# Nanobody design against a Clostridia DUF3006 protein

The target was a DUF3006 domain-containing protein from Clostridia.

Target sequence: MPIIDRFEGDIAIWEGGSAPRTQLPMAAREGDVLALDEDGQYYIDLEATQARRQEMASRLHSLFQRTAKN

Starting nanobody, numbered sequentially: QVKLEESGGGLVQAGGSLRLSCAASGRTSSIFFVGWFRQTPGKERELVAAIFWEDGTTHYADSVKGRFTISRDNAKSTVYLQMNSLKPEDTAVYYCAALSLVTGRLYWGPGTQVTVSS

In silico complex, binder last:
Amino acid sequence: MPIIDRFEGDIAIWEGGSAPRTQLPMAAREGDVLALDEDGQYYIDLEATQARRQEMASRLHSLFQRTAKN
Amino acid sequence: QVKLEESGGGLVQAGGSLRLSCAASGRTSSIFFVGWFRQTPGKERELVAAIFWEDGTTHYADSVKGRFTISRDNAKSTVYLQMNSLKPEDTAVYYCAALSLVTGRLYWGPGTQVTVSS
């Protein structure tokens, strides 16, 4: 899953890949999940991005419900 | 990777106040939330307060609600825990931890001791 790791100048970088910012949506930022459309253009996969954020928020709420061991 | 360092711990009398700081460095733009945990000997770490990086939403454990306030510096990657009306049962090592949006891992500071005497 191509998750934006960082930006180095005008280049977005993720595990196993990179792309110029000009090939990404203007709103793209670190932690966003990228996908390709039928024309090979990058877009932000909002469902995947939001699902990851929801999962991480759920982990926070679980930590409040019990003693942290991890 | 995110590095965290706590400060501000110490000895304080019951009813007193302390302010802890957690300085984050490295890839701080990837932080999803920062939390303050505390631990007493022989027990597991307990999450007491958390702040979401994007919108500043805060959450607290029932045991500290109304007494502790988590906040962050808008200009710096520093998170604070203001602890008021301290009780002896608040005595613990306090740790800050950050969850990374990129790695999904918690990154921990080394901890700071808070001791509340009667």

All structures and outcomes here were computed rather than measured, so every effect on binding is a prediction.

## CDR1 and the surface around target Asp5

The first trial, Arg27Tyr + Leu99Phe + Ser100Val, reduced predicted binding relative to the starting nanobody, which remained the baseline. In CDR1, Arg27 had formed a salt bridge with target Asp5 and a hydrogen bond to its backbone. Tyr27 instead packed against target Arg6 and Glu30, hydrogen bonding to Glu30 and the Phe7 backbone. In CDR3, Phe99 reached target Arg59 as well as Met56, while Val100 made no lasting contact. The design fell behind despite its new contacts, and no single change could be blamed.

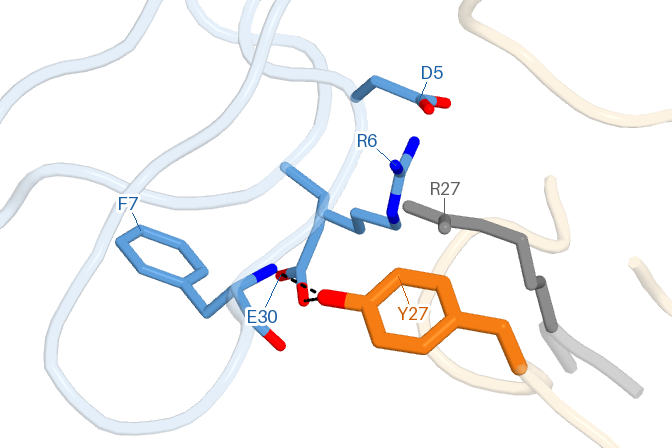
Arg27Tyr, with the old side chain in gray, the new one in orange, and target Asp5, Arg6, Phe7 and Glu30 in blue. Dashes in these pictures mark polar contacts in a single prediction; the text counts only contacts that most of the models share.

Phe32Tyr, in CDR1, was expected to reduce affinity. Phe32 lay against Arg53, Met56 and Ala57 on a target helix. Tyrosine kept that packing and added a hydrogen bond to the Arg53 backbone, so the contacts did not explain the loss. Possibly the new bond failed to repay the cost of stripping water from the hydroxyl.

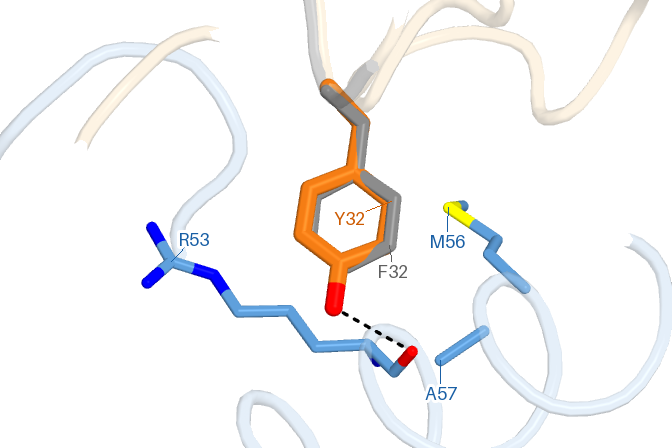
Phe32Tyr beside target Arg53, Met56 and Ala57.

With Thr28Ile + Ser29Thr + Ser30Thr, predicted binding improved, and this design became the baseline. Ile28 only grazed the target, but Thr29 hydrogen bonded to target Asp5, whereas Ser29 had bonded to Glu30. Position 30, previously just brushing target Glu30, now packed against both acids and made hydrogen bonds with Asp5 involving each partner's backbone. Elsewhere, Leu99 gained target Arg59 and Val102 gained target Ile3, while Arg27 lost its salt bridge and Phe52 left target Ala57. A closer fit of CDR1 around Asp5 probably outweighed those losses, though the credit belonged to the three changes jointly.

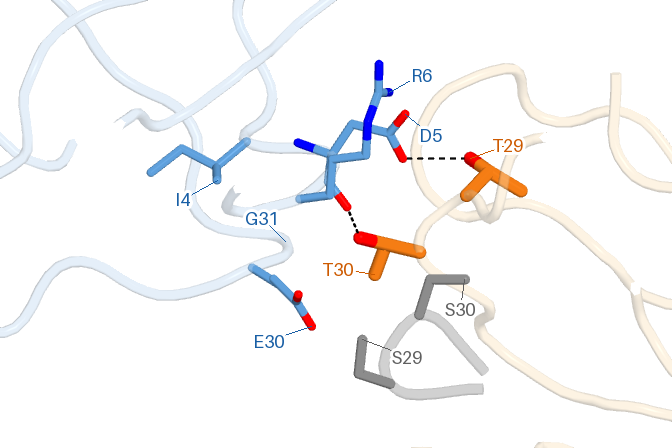
Ser30Thr and Ser29Thr near target Ile4, Asp5, Arg6, Glu30 and Gly31.

## The loops along the target helix

Thr29Ile + Phe32Asp + Leu101Phe was expected to hurt badly, and no reliable bound pose emerged. Isoleucine could not supply Thr29's hydrogen bond to target Asp5, and aspartate put a charge where Phe32 had covered target Met56 and Ala57. In CDR3, Leu101 had fitted against target Gly31, Arg52 and Arg53, where a rigid ring might have been awkward. Any of these could have contributed.

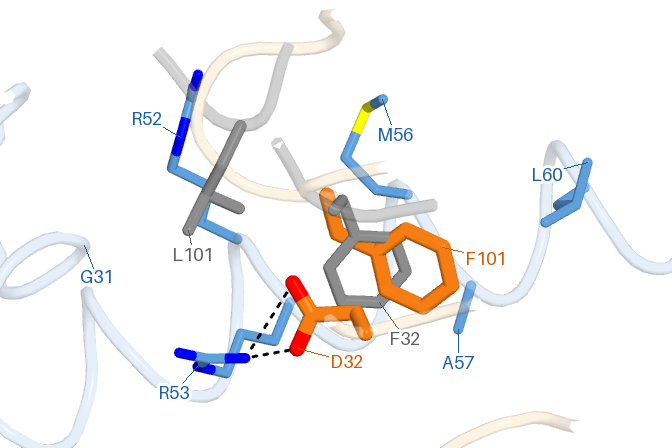
Leu101Phe and Phe32Asp with target Gly31, Arg52, Arg53, Met56, Ala57 and Leu60.

Leu101Arg alone reduced predicted binding. The residue kept its backbone hydrogen bond to target Arg52 and found packing against Glu30, Gly31 and Met56, but its positive charge landed near target Arg29 and Arg53. Binder Glu54 also lost its salt bridge to Arg53. Repulsion was a likely cause, since neutral leucine could lie along the arginine side chains without that penalty.

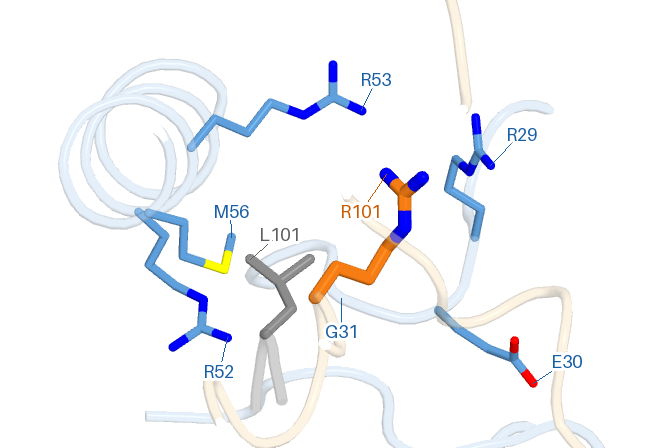
Leu101Arg among target Arg29, Glu30, Gly31, Arg52, Arg53 and Met56.

Predicted binding fell sharply with Thr30Ser + Phe32Tyr + Phe33Leu, and the variant could not be placed on the target with confidence. In the baseline, Thr30 rested against target Asp5 and Glu30, Phe32 against the helix, and Phe33 against target Leu60. The tyrosine had already been unfavorable alone, and shrinking two nearby contact residues may have compounded the problem.

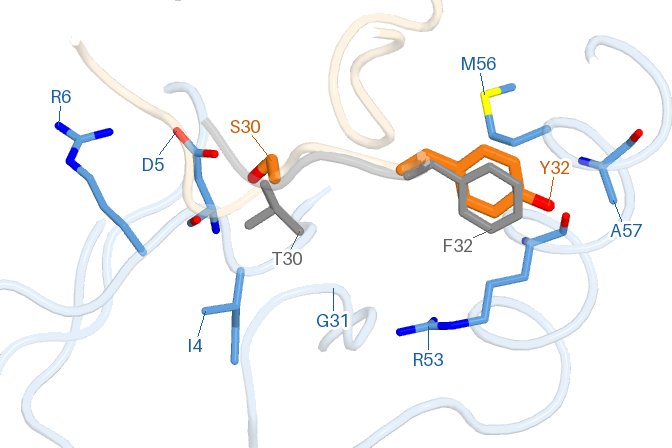
Phe32Tyr and Thr30Ser, laid onto the earlier design's pose, near target Ile4, Asp5, Arg53, Met56 and Ala57.

The next trial, Ser100Tyr in CDR3, was expected to reduce affinity. Serine had only skimmed target Met56, and tyrosine found no consistent partner. The contacts offered no clear explanation, although a bulky ring might have disturbed the shape of the loop.

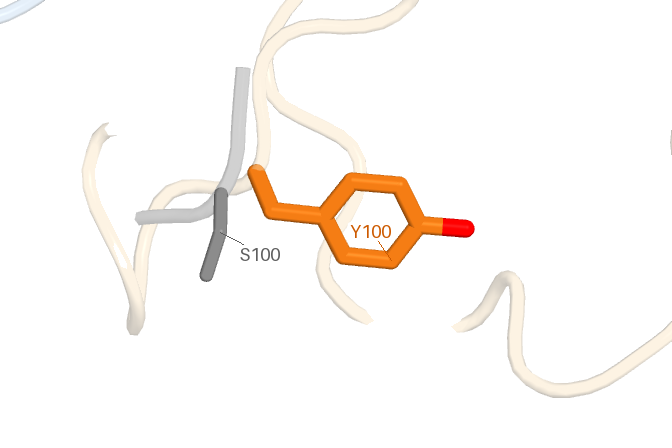
Ser100Tyr, with no target residue close enough to be drawn.

Phe32Trp + Ser100Phe + Thr103Gln greatly reduced predicted binding. Trp32 packed against target Met56 and Leu60, giving up phenylalanine's contacts with Arg53 and Ala57. Phe100 made only glancing contact, while Gln103 gained a hydrogen bond to target Glu15. Among other shifts, framework Leu47 lost target Leu63 and Arg27 lost its packing against target Arg6. The larger side chains may have altered how the nanobody sat, but their effects could not be separated.

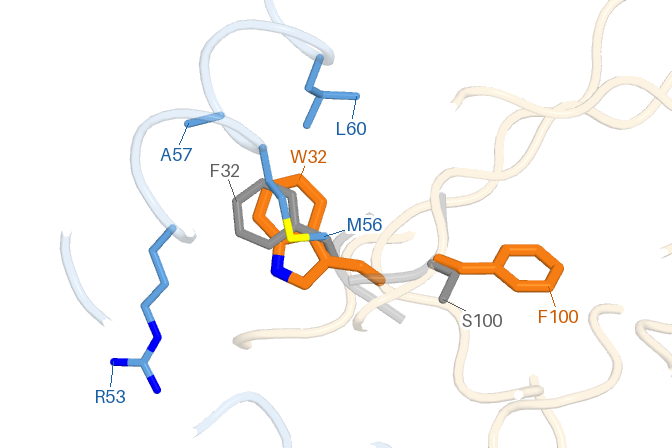
Phe32Trp and Ser100Phe with target Arg53, Met56, Ala57 and Leu60.

For Phe52Tyr + Leu99Asp + Leu106Pro, the expected loss of affinity was large, and the modelled pose was too uncertain to interpret. Previously, Phe52 in CDR2 had touched target Leu60, Leu99 had packed against target Met56 and Arg59, and Leu106 had just reached Arg59. An added hydroxyl, a charge beside methionine and a proline constraining CDR3 were all plausible liabilities.

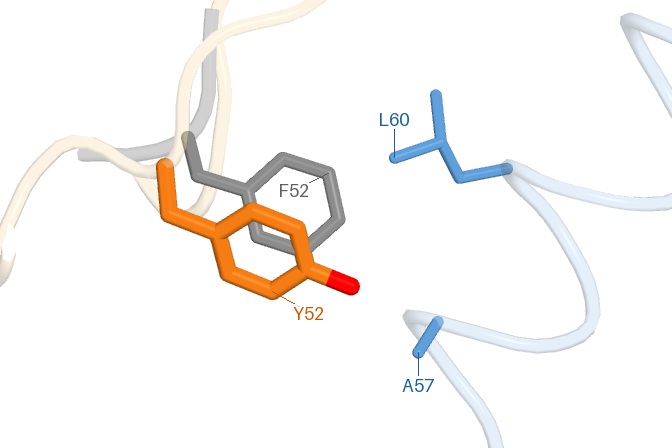
Phe52Tyr next to target Ala57 and Leu60.

Leu99Val, tried alone, was expected to hurt severely. It yielded no dependable pose, so the new contacts were unknown. Valine is hydrophobic too, but it is shorter and branches closer to the backbone. It may have failed to reach target Met56 and Arg59 as leucine had, or it may have reshaped CDR3.

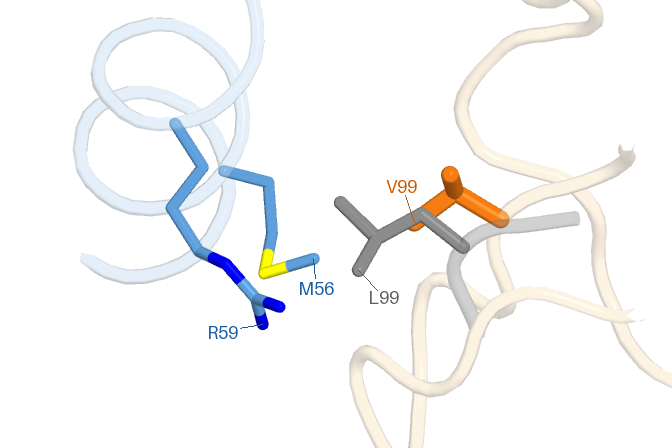
Leu99Val alongside target Met56 and Arg59.

## The two ends of the site, at target Asp5 and Phe64

Thr29Gly + His59Ser was expected to enhance affinity, and both changes entered the baseline. Gly29 gave up the hydrogen bond to target Asp5, but neighboring Thr30 gained a backbone-to-backbone bond with that residue. In CDR2, Ser59 kept histidine's contact with target Phe64 while losing Leu60, and Leu99 no longer packed against target Arg59. Glycine's flexibility may have let the two backbones pair, although the serine could also have contributed.

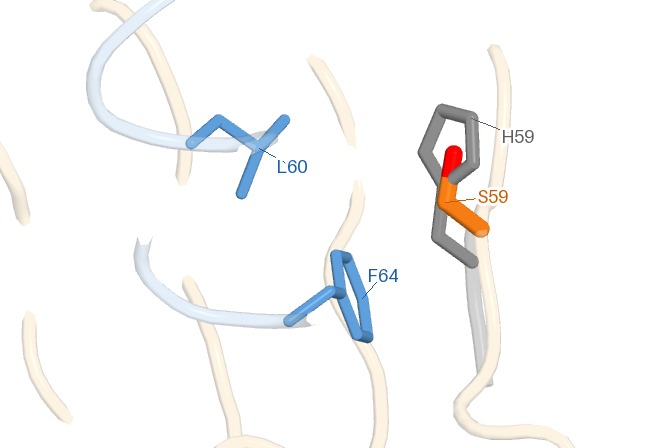
His59Ser near target Leu60 and Phe64.

Thr30Ala left predicted binding essentially unchanged, and the baseline kept threonine. Alanine lost the side-chain hydrogen bonds to the backbone of target Ile4 and Asp5. However, it preserved the bonds from its own backbone to Asp5 and packed against target Asp5 and Glu30. This suggested that backbone placement mattered more here than the hydroxyl did.

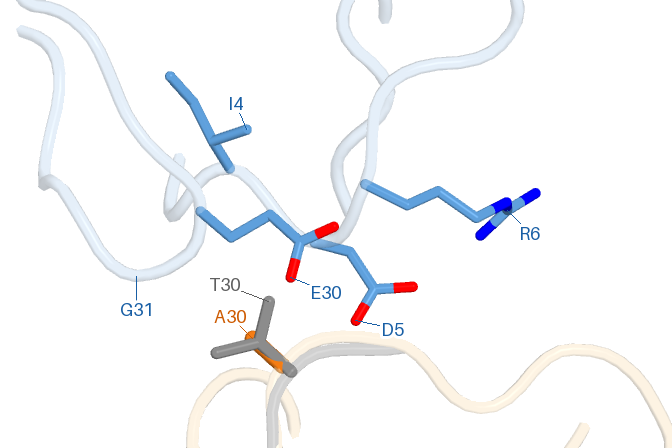
Thr30Ala with target Ile4, Asp5, Arg6, Glu30 and Gly31.

Predicted binding was reduced by Ala50Lys in CDR2. Like alanine, lysine touched target Phe64, and Phe32, Phe33 and Leu99 even gained contacts on the target helix. At the other end, though, Thr30 lost its bond to target Ile4, along with its backbone pairing and packing with Asp5. Accommodating a long, charged side chain may have shifted the nanobody enough to loosen CDR1.

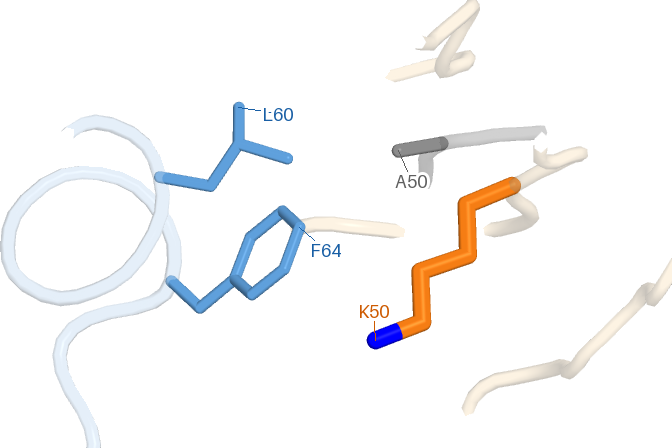
Ala50Lys beside target Leu60 and Phe64.

## The hydrophobic contacts at target Ile3 and Leu60

Phe33Glu + Val102Ile was expected to reduce affinity substantially. Glu33 still touched target Leu60 and added a hydrogen bond to His61, but it offered a carboxylate where an aromatic ring had met the leucine. Ile102 retained valine's contact with target Asp5 and its backbone bond to Arg52, yet lost Ile3. Thr30 also lost much of its hydrogen bonding to target Ile4 and Asp5. Either change could have driven the decline.

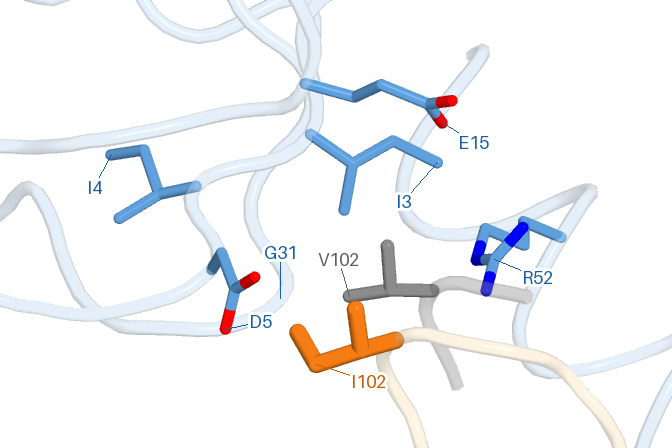
Val102Ile among target Ile3, Ile4, Asp5, Glu15, Gly31 and Arg52.

A large drop in predicted binding followed Phe32Met + Val102Asp, which gave no trustworthy model of the complex. Methionine replaced the flat ring on target Arg53, Met56 and Ala57 with a flexible chain. Aspartate put a negative charge where valine had touched target Ile3 and Asp5, probably a poor match for both a hydrocarbon and another acid. Neither change was tested alone.

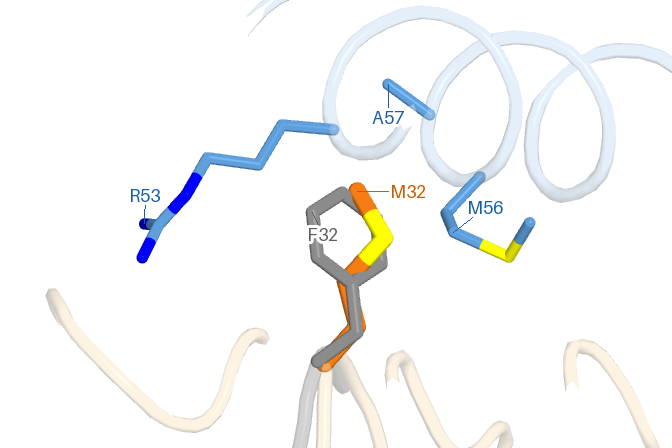
Phe32Met with target Arg53, Met56 and Ala57.

Phe52Arg, in CDR2, was expected to help, and it was carried forward. The binder's new Arg52 packed against target Leu60, as phenylalanine had, and no new salt bridge appeared. The contacts therefore did not explain the gain. One possibility was that arginine's hydrocarbon stem covered the leucine while its charged tip stayed in water.

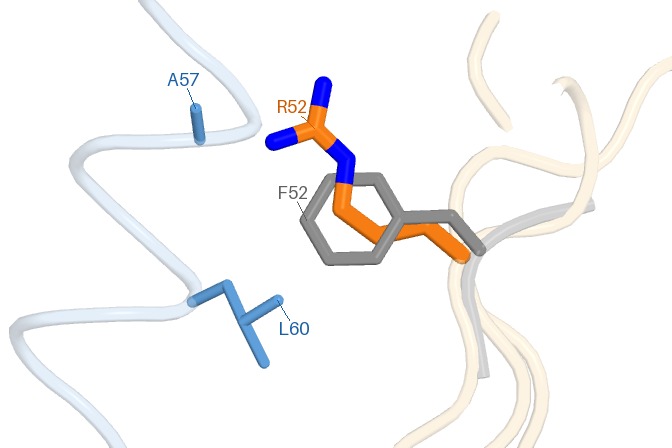
Phe52Arg next to target Ala57 and Leu60.

## The whole interface

The best design carried Thr28Ile + Ser29Gly + Ser30Thr + Phe52Arg + His59Ser. Its predicted binding was greatly improved over the start, and its interface was modelled with confidence.

Final sequence: QVKLEESGGGLVQAGGSLRLSCAASGRIGTIFFVGWFRQTPGKERELVAAIRWEDGTTSYADSVKGRFTISRDNAKSTVYLQMNSLKPEDTAVYYCAALSLVTGRLYWGPGTQVTVSS

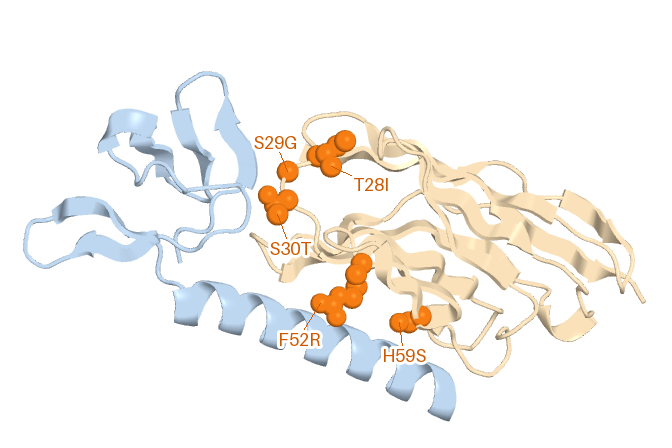
The final complex, with the target in pale blue, the binder in pale orange and the side chains that differ from the start as orange spheres.

The predictions favored a CDR1 backbone paired with target Asp5, with glycine at binder position 29 and a small residue, threonine or alanine, at 30. Along the target helix, they favored closely matched hydrophobic shapes: Phe32 against Arg53, Met56 and Ala57, Phe33 against Leu60 and Leu63, and Leu99 against Met56. Binder Leu101 and Val102 supplied neutral packing and backbone bonds to target Arg52, while Glu54 paired with target Arg53. Around target Phe64, the preferred design used small side chains at 50, 59 and 61 beside Leu47, and arginine suited binder position 52.

The predictions argued against tyrosine at binder positions 32 and 100, valine at 99, and long, positively charged side chains at 50 and 101. Acids at 32, 33, 99 and 102 also looked worth avoiding, although each was tried only in combination with other changes.